# Nanobody designs against the FG-GAP repeat protein of Nitratifractor salsuginis

Target sequence: MRLFPKLIFFLMFTALAWTSQTKPGDFIPKGYREVERYKGDLNGDGRDDLVLIIKRIDKRNIVTDFAGQKVDRNRRGIIILFKSRNGYRLAARNTDCFSSENEEGGIYFPPELWIEIKKGKLYIEYLHGRYGYWQYVFRYHHSHFELIGYDASINHGPVVEKFISINFLTKKKLIRINTNKNAQGGDERFIERWSCIKWGQLITLSEIKDFDKLDWKFQKLFYEDLVESVGKKKELDR

Starting nanobody, numbered sequentially along the chain: DVQLQASGGGSVQAGGSLRLSCVASQNLSMFDIMGWYRQVPGSQRERVALIGGVRIRYAGSVEGRFTISRDNAKNSIYLQMNNLKPEDSAVYYCRAIYGYDYWGQGTQVTVSS

Modelled complex:
């Protein structure tokens, strides 16, 4: 008779442990759905963590564009979950930082959002085929996902016309410019220029309100390198 | 107006290889992005590999085992799949983007343990 109470206690304890595990879905805010999922170790503990891409669900953001097509302008976000013994815990959340898939509508196709987890880093990339790509690199450090790198390629068809790379840890910037006017793709001839940037605290993933606005800010740094040389020229040419 | 035809699926044992082909009705140079997706019944399609201009991306689960390539003369893209695992079993679809999404008919890949 004493064995039955102990056995029931063991079964109940085991059942409670199973039912108390957190699931990735528990972290998705009301009014959003998961649209993509990626696995990899982001905090160096040897367990695969999760990156969820979420999308807002709001019928008011399904609109008719100037060409008469219905387009979905619901923005996307990112949730990062660290694997724990009891399921998952929230590591970062940013619900509206990505543009919708169809901001402009019509036959223009917006960039593909691509997520990678590689060697403990989070890569967030917009891939746009003939127009190039934009990539952001984050590391988990001091309880935050810090922006440590930005790369962008500005293409004309298969040809890379311009490239920018920023390392926010070393505060170095690389610019490449194609000088081969007859390039067909893969036969570019680049001049390279290195410079230092002034940069304060690293941007964290959770602080980024709009990756498109951030991309415009970084592309200005490409132009500012060129203007730095021209700025000295303007002063002399006055 | 764009047509894509995927082929090359089949059954193999784990550790085997397959090569998928996707033939387009249009010159490949017109597309912004092309790629391969896969779907198991009851799940959403997942991205396997993309090629956009010279930029290539692979899903982490297939990187190092799968290779996407293109042959403009044959209007074709390929997916070379090596060291196949049972988890790779799915219907594989090719995709091309030129203003709109274009999808091929699927080709079944079955990997037995």
């Amino acid at each position: 008779m004493r064995l039955f109470p102990k056995l029931i206690f063991f079964l109940m304890f085991t059942a409670l442990a199973w039912t108390s595990q957190t699931k990735p879905g528990d972290f998705i805010p009301k009014g959003y759905r998961e649209v993509e999922r990626y696995k990899g170790d982001l905090n160096g503990d040897g367990r695969d963590d999760l990156v969820l891409i979420i999308k807002r669900i709001d019928k008011r953001n399904i609109v008719t564009d100037f060409a008469g097509q219905k387009v979905d302008r619901n923005r996307r976000g990112i949730i990062i979950l660290f694997k724990s013994r009891n399921g998952y815990r929230l590591a970062a959340r940013n619900t509206d930082c990505f543009s919708s898939e169809n901001e402009e509508g019509g036959i223009y196709f917006p960039p593909e959002l691509w997520i990678e987890i590689k060697k403990g880093k989070l890569y967030i990339e917009y891939l746009h085929g003939r127009y190039g790509y934009w990539q952001y690199v984050f590391r988990y450090h001091h309880s935050h996902f810090e922006l440590i790198g930005y790369d962008a390629s500005i293409n004309h068809g298969p040809v890379v016309e311009k490239f920018i790379s920023i390392n926010f840890l070393t505060k170095k910037k690389l610019i490449r410019i194609n000088t081969n006017k007859n390039a067909q793709g893969g036969d570019e001839r680049f001049i390279e220029r290195w410079s230092c940037i002034k940069w304060g605290q690293l941007i964290t993933l959770s602080e980024i309100k709009d990756f498109d606005k951030l991309d415009w800010k970084f592309q200005k740094l490409f132009y500012e390198d060129l203007v730095e040389s021209v700025g000295k020229k303007k002063e002399l040419d006055r | 107006d764009v047509q894509l035809q995927a082929s090359g699926g089949g059954s193999v044992q784990a550790g085997g290889s397959l090569r998928l082909s996707c033939v387009a009705s249009q010159n490949l140079s017109m597309f912004d992005i092309m790629g391969w997706y896969r779907q198991v019944p009851g799940s959403q399609r997942e991205r396997v590999a993309l090629i956009g201009g010279v930029r290539i991306r692979y899903a982490g689960s297939v990187e190092g085992r799968f290779t996407i390539s293109r042959d403009n003369a044959k209007n074709s893209i390929y997916l070379q799949m090596n060291n196949l695992k049972p988890e790779d079993s799915a219907v594989y679809y090719c995709r091309a983007i030129y203003g709109y999404d274009y999808w091929g008919q699927g080709t079944q890949v079955t990997v037995s343990s």

All structures and binding effects here were computed rather than measured, and could be mistaken.

## The CDR3 and CDR2 contacts

The first design made the substitution Gly99Asp in CDR3, where the glycine grazed target Gly106, Ile107 and Phe109. Against the starting nanobody, the predicted outcome was a large loss. No reliable pose emerged, possibly because a carboxylate was poorly suited to this nonpolar patch. The starting sequence remained the parent.

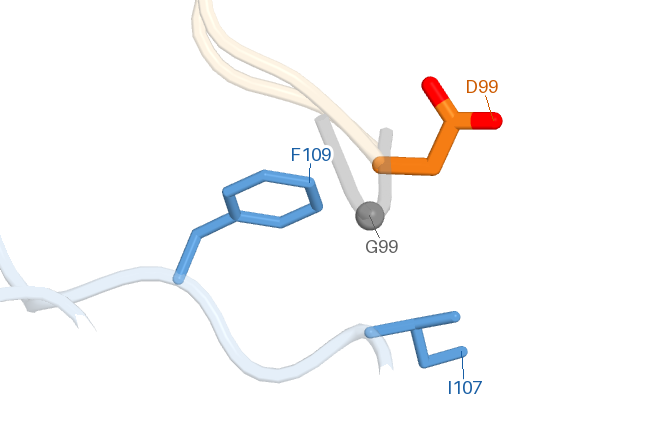
Gly99Asp beside target Ile107 and Phe109, with the old side chain in gray, the new one in orange and target residues in blue. These views use one predicted model apiece and draw its polar contacts as dashes; some don't hold up in repeat predictions, and the text doesn't count them.

Leu50Gln, Arg57Ser and Tyr58Leu came together in CDR2. Leu50 and Arg57 had rested on target Trp114, which Tyr58 only brushed, and Arg57 had formed a salt bridge with target Glu125. According to the prediction, this design held the target less well, so the parent stayed. Gln50 and Ser57 still met Trp114, but the salt bridge was gone, as was the hydrogen bond from binder Arg47 to target Tyr38. Those losses may have outweighed a new backbone hydrogen bond from binder Gly60 to target Glu116.

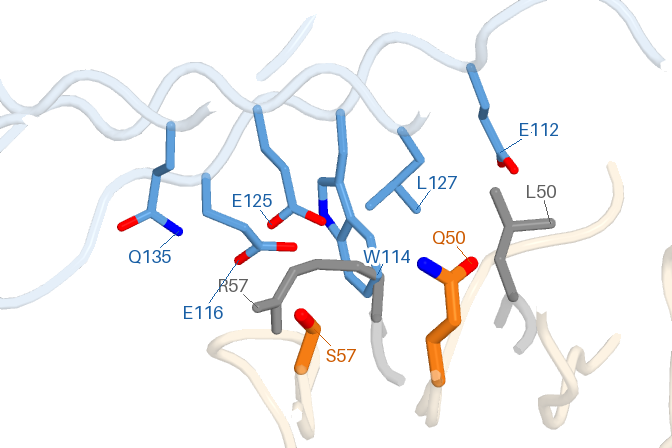
Arg57Ser and Leu50Gln, with target Trp114, Glu116, Glu125 and Leu127.

Another design combined Gly53Phe in CDR2 with Gly99Tyr and Tyr100Arg in CDR3. Gly53 had skimmed target Gly129, Gly99 had lain near target Phe109, and Tyr100 had leaned on target Gln69. Modelled engagement with the target intensified, and this became the parent. Phe53 covered target Gly129, Arg130, Gly157 and Pro158, while Tyr99 took over from binder Ile97 against Phe109 and Arg100 kept the Gln69 contact. The rings probably buried surface that the glycines had left open, though no single substitution could be credited.

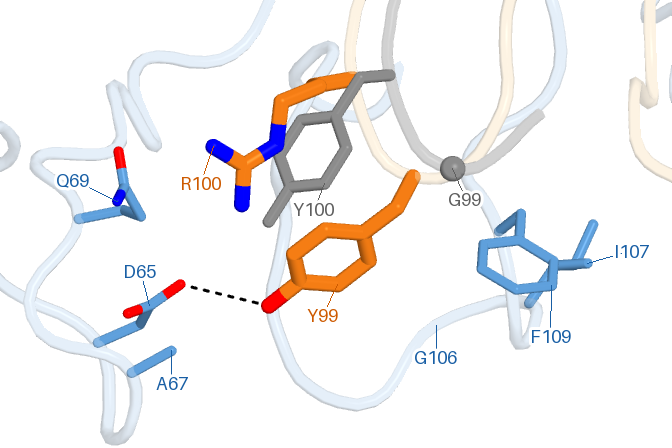
Tyr100Arg and Gly99Tyr, with target Gln69, Ile107 and Phe109.

Ser29Asp in CDR1 was joined with Arg57Phe and Tyr58Phe. Ser29 had grazed target Arg130 and Tyr58 target Trp114, while Arg57 had contacted Trp114 and Leu127 and paired with Glu125. Predicted association was strongly disfavored relative to the parent, which was kept. The model found no dependable pose. Removing the positive charge beside target Glu125 was one plausible cause.

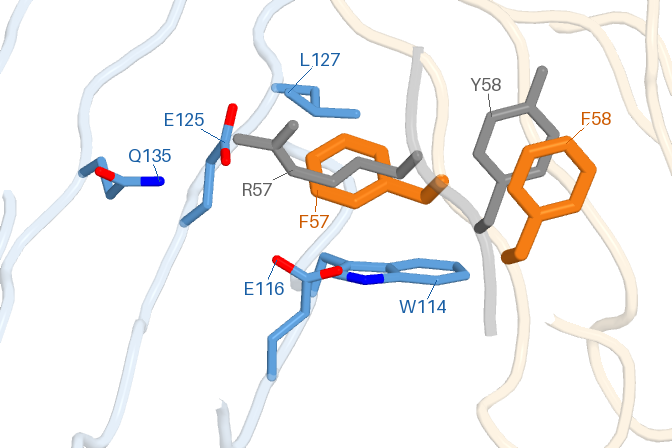
Arg57Phe and Tyr58Phe, with target Trp114, Glu116 and Glu125.

Ser29Trp, Phe53Leu and Arg57Asp replaced the serine near target Arg130, the ring over target Gly129, Arg130, Gly157 and Pro158, and the arginine paired with target Glu125. The computed outcome was a large loss, and the parent stood. The pose was again uncertain. Asp57 would have faced a like charge and Leu53 offered less flat surface, but their effects could not be separated from that of Trp29.

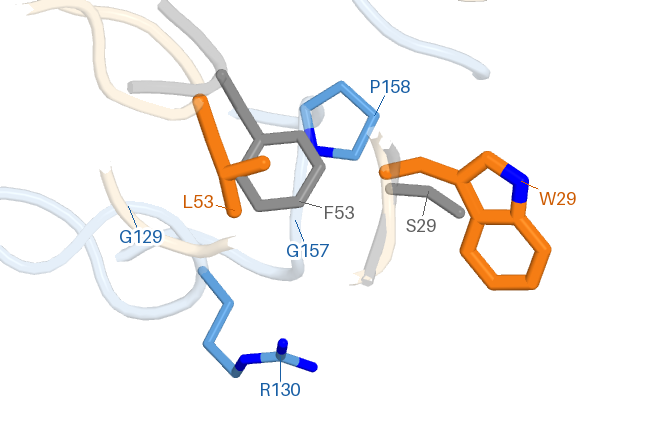
Phe53Leu and Ser29Trp, laid onto the parent's pose, with target Gly129, Arg130, Gly157 and Pro158.

Ile97Thr changed a CDR3 residue that, in this parent, lay against target Glu112. The prediction had the nanobody holding the target better, and the substitution was carried forward. Thr97 sat against target Phe109, and binder Ile33 gained contact with target His128. A smaller, more polar side chain may have been easier to accommodate near the glutamate.

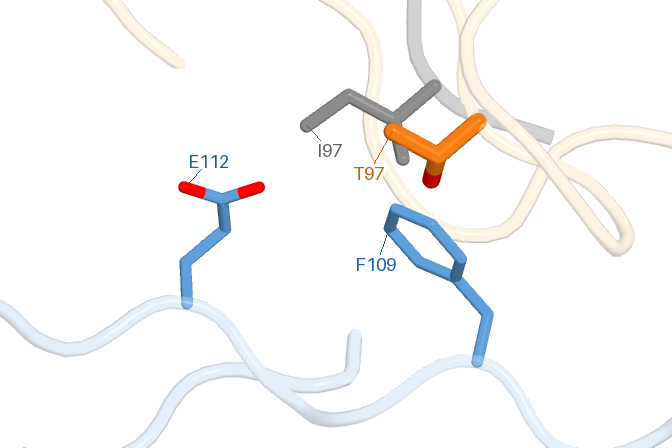
Ile97Thr, with target Phe109 and Glu112.

## The Arg130 loop and the Gln69 edge of the target

Asp32Gln altered the CDR1 residue that rested on target His128 and formed a salt bridge with target Arg130. Predicted engagement faded, and Asp32 was retained. Gln32 touched target Phe109 and His128, hydrogen-bonding to the backbone of the former and to the histidine. These neutral contacts apparently did not make up for the ion pair.

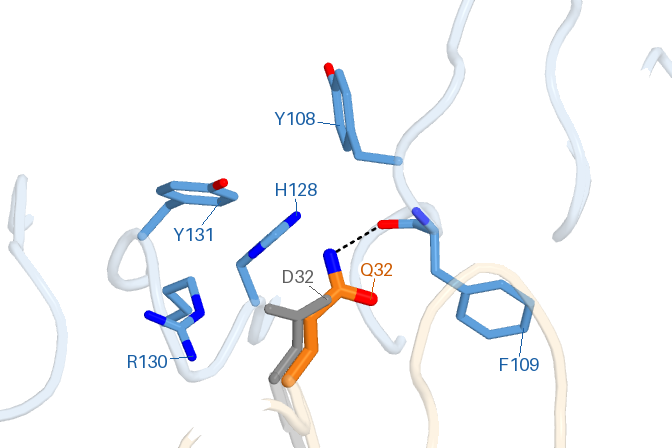
Asp32Gln, with target Phe109, His128 and Arg130.

Arg100Met replaced a CDR3 arginine that by now only skimmed target Gln69 and Phe109. Modelled association was disfavored relative to the parent, which stayed. Met100 made just a glancing contact with Phe109, too little change to explain the result.

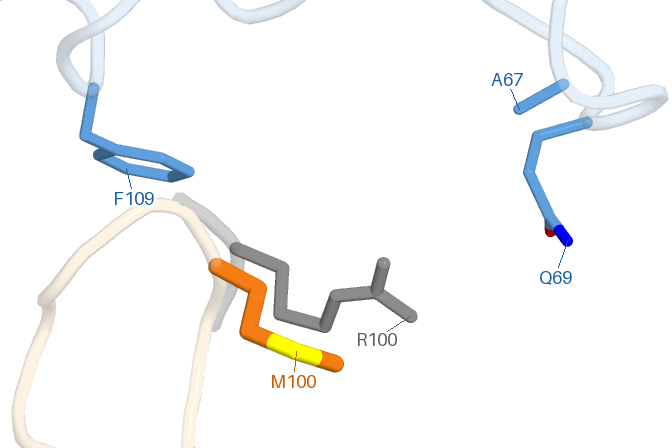
Arg100Met, with target Ala67, Gln69 and Phe109.

Arg100Leu put a branched side chain in place of the same lightly engaged arginine. The predicted outcome was a loss, and Arg100 was kept. Leu100 merely brushed target Gln69. The contacts again gave no explanation, although both substitutions suggested that this peripheral site preferred a charged residue to a hydrophobic one.

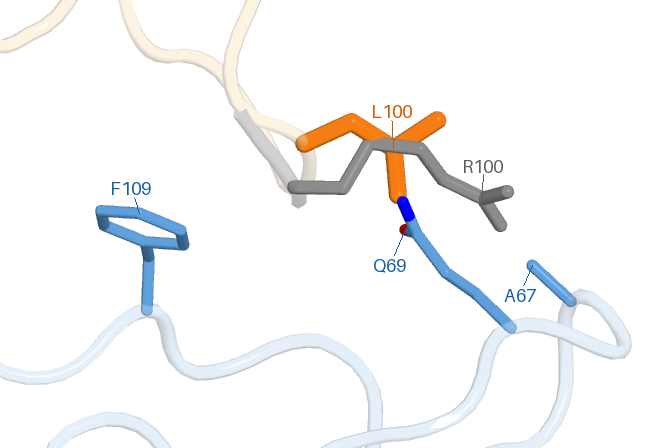
Arg100Leu, with target Ala67, Gln69 and Phe109.

Asp32Glu lengthened by one carbon the acid that touched target His128 and paired with Arg130. According to the model, it held the target less well and did not replace the parent. The salt bridge survived, but binder Glu32 and Ile33 both lacked the parent's packing against His128. Charge alone therefore seemed insufficient, and the shorter reach of aspartate probably mattered too.

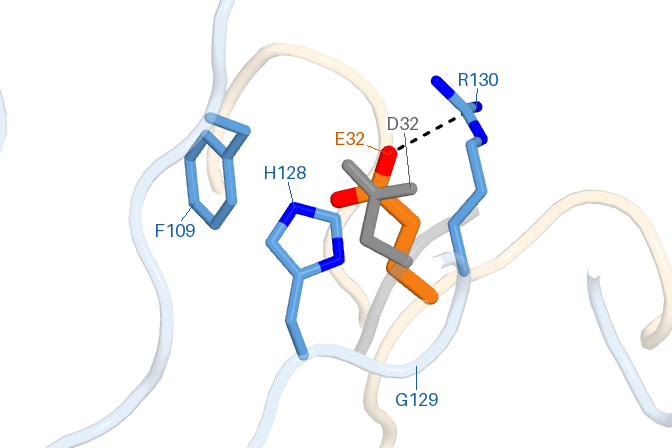
Asp32Glu, with target His128, Gly129 and Arg130.

Asp32Gly, Ile33Met and Arg57Tyr were tested together. Asp32 and Arg57 had paired with target Arg130 and Glu125, respectively, and Ile33 had nestled among target Glu112, Leu127, His128 and Gly129. Computed engagement faded sharply, leaving the parent in place. Tyr57 packed broadly and hydrogen-bonded to Glu125, but both salt bridges vanished and Met33 kept only Leu127. The backbone hydrogen bonds from binder Ser29 and Met30 to Arg130 also went, as did the contact of binder Val54 with target Pro158. The hold on both target loops had seemingly loosened.

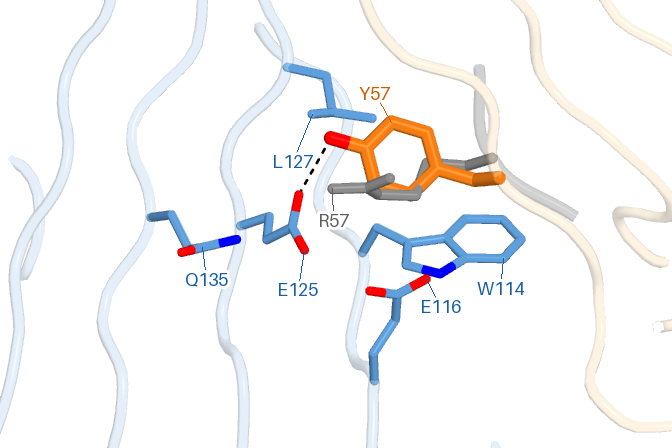
Arg57Tyr, with target Trp114, Glu116, Glu125 and Leu127.

Gly52Arg and Val54Ile in CDR2 were combined with Tyr99Phe. Gly52 had grazed target Gly129, Val54 had rested on target Pro158, and Tyr99 on target Ile107. Predicted association was strongly disfavored, and the parent was unchanged. No trustworthy pose was obtained. Arg52 was the likeliest suspect, since it brought bulk and positive charge near target Arg130, but it was never tested alone.

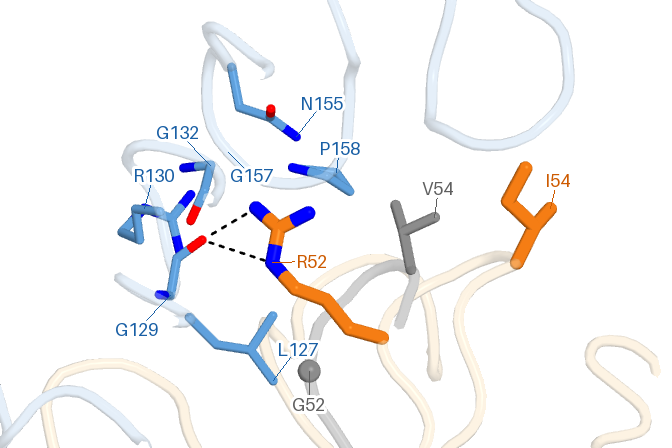
Gly52Arg and Val54Ile, with target Gly129, Arg130 and Pro158.

Asp32Leu swapped the acid beside target His128 and Arg130 for a nonpolar residue of similar size. The computed outcome was a loss, so Asp32 stayed. Leu32 lay against target Phe109 and His128, but the salt bridge disappeared, along with the backbone hydrogen bond from binder Met30 to Arg130 and the packing of binder Thr97 on Phe109. Taken with the glutamine and glutamate results, this suggested a need for both negative charge and a short side chain.

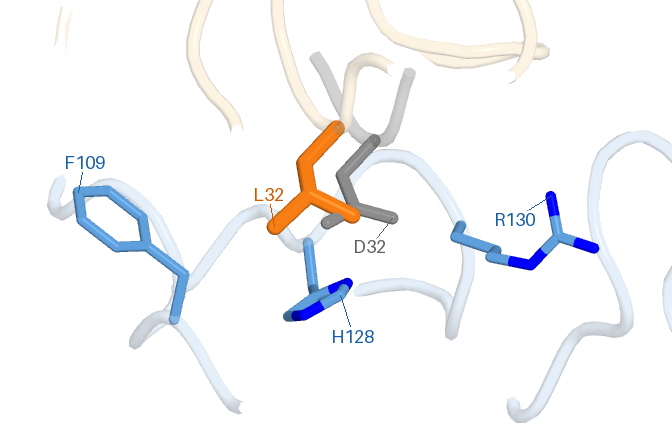
Asp32Leu, with target Phe109, His128 and Arg130.

## Around target Trp114

Tyr58Ile changed a CDR2 residue in only glancing contact with target Trp114. The prediction made the nanobody better at holding the target, and it became the parent. Ile58 hardly touched Trp114 either, and the gains appeared elsewhere. Binder Arg57 added a salt bridge to target Glu116, Leu50 reached target Leu127, and Asp32 formed a backbone-to-backbone hydrogen bond with target Arg130, although Ile33 lost target His128. The β-branched residue may have acted indirectly by settling its strand.

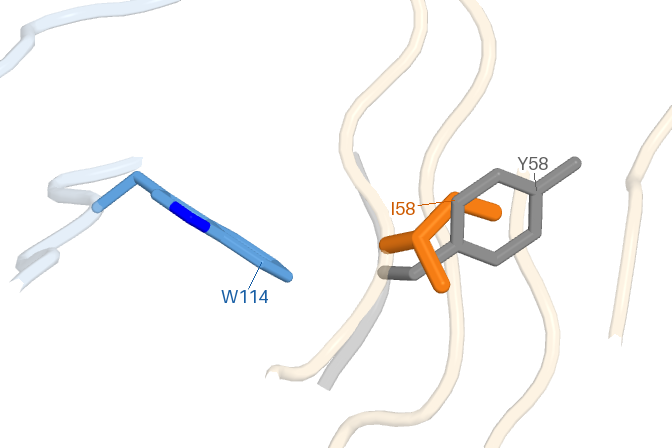
Tyr58Ile, with target Trp114.

Phe31Ala, Ala59Phe and Arg100His replaced residues that lightly touched target Arg130, Trp114, and Gln69 and Phe109, respectively. Modelled engagement faded sharply, and the parent was retained. Phe59 packed against Trp114 and His100 against Gln69, while Ala31 made no consistent contact. Binder Ser29 and Met30 lost their backbone hydrogen bonds to Arg130, and Asp32 left target His128. Phe31 may have supported the shape of CDR1, though the design did not isolate it.

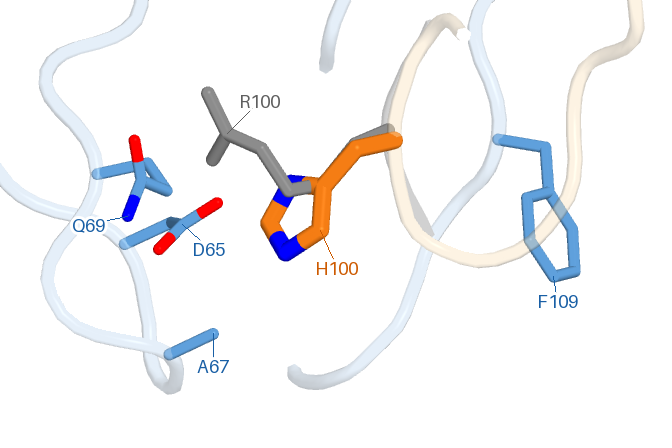
Arg100His, with target Asp65, Gln69 and Phe109.

## The interface as a whole

The best design carried Gly53Phe, Tyr58Ile, Ile97Thr, Gly99Tyr and Tyr100Arg. It had a confidently modelled interface and was predicted to bind far better than the starting nanobody.

Final sequence: DVQLQASGGGSVQAGGSLRLSCVASQNLSMFDIMGWYRQVPGSQRERVALIGFVRIRIAGSVEGRFTISRDNAKNSIYLQMNNLKPEDSAVYYCRATYYRDYWGQGTQVTVSS

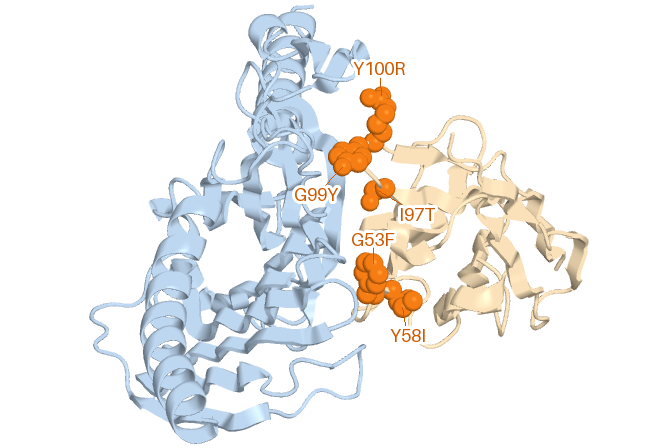
The whole final complex, with the target in pale blue, the nanobody in pale orange and the side chains that differ from the start as orange spheres.

The predictions favored arginines facing the target's acidic strands. Binder Arg47 paired with target Glu36 and Glu112, Arg95 with Glu112, Arg55 with Glu125, and Arg57 with Glu116 and Glu125. Of these, only Arg57 was varied, always with other substitutions, and every such design fared worse. At target Arg130, the model preferred a short acid, Asp32, accompanied by hydrogen bonds from the CDR1 backbone.

Nonpolar packing completed the modelled interface: binder Ile33 and Leu50 around target Leu127, Phe53 and Val54 on target Pro158, and Tyr99 on target Ile107. Single substitutions favored threonine over isoleucine at binder position 97, isoleucine over tyrosine at 58, and arginine over methionine or leucine at 100. The predictions argued against an acid at 99, a longer or neutral side chain at 32, and giving up salt bridges for extra packing.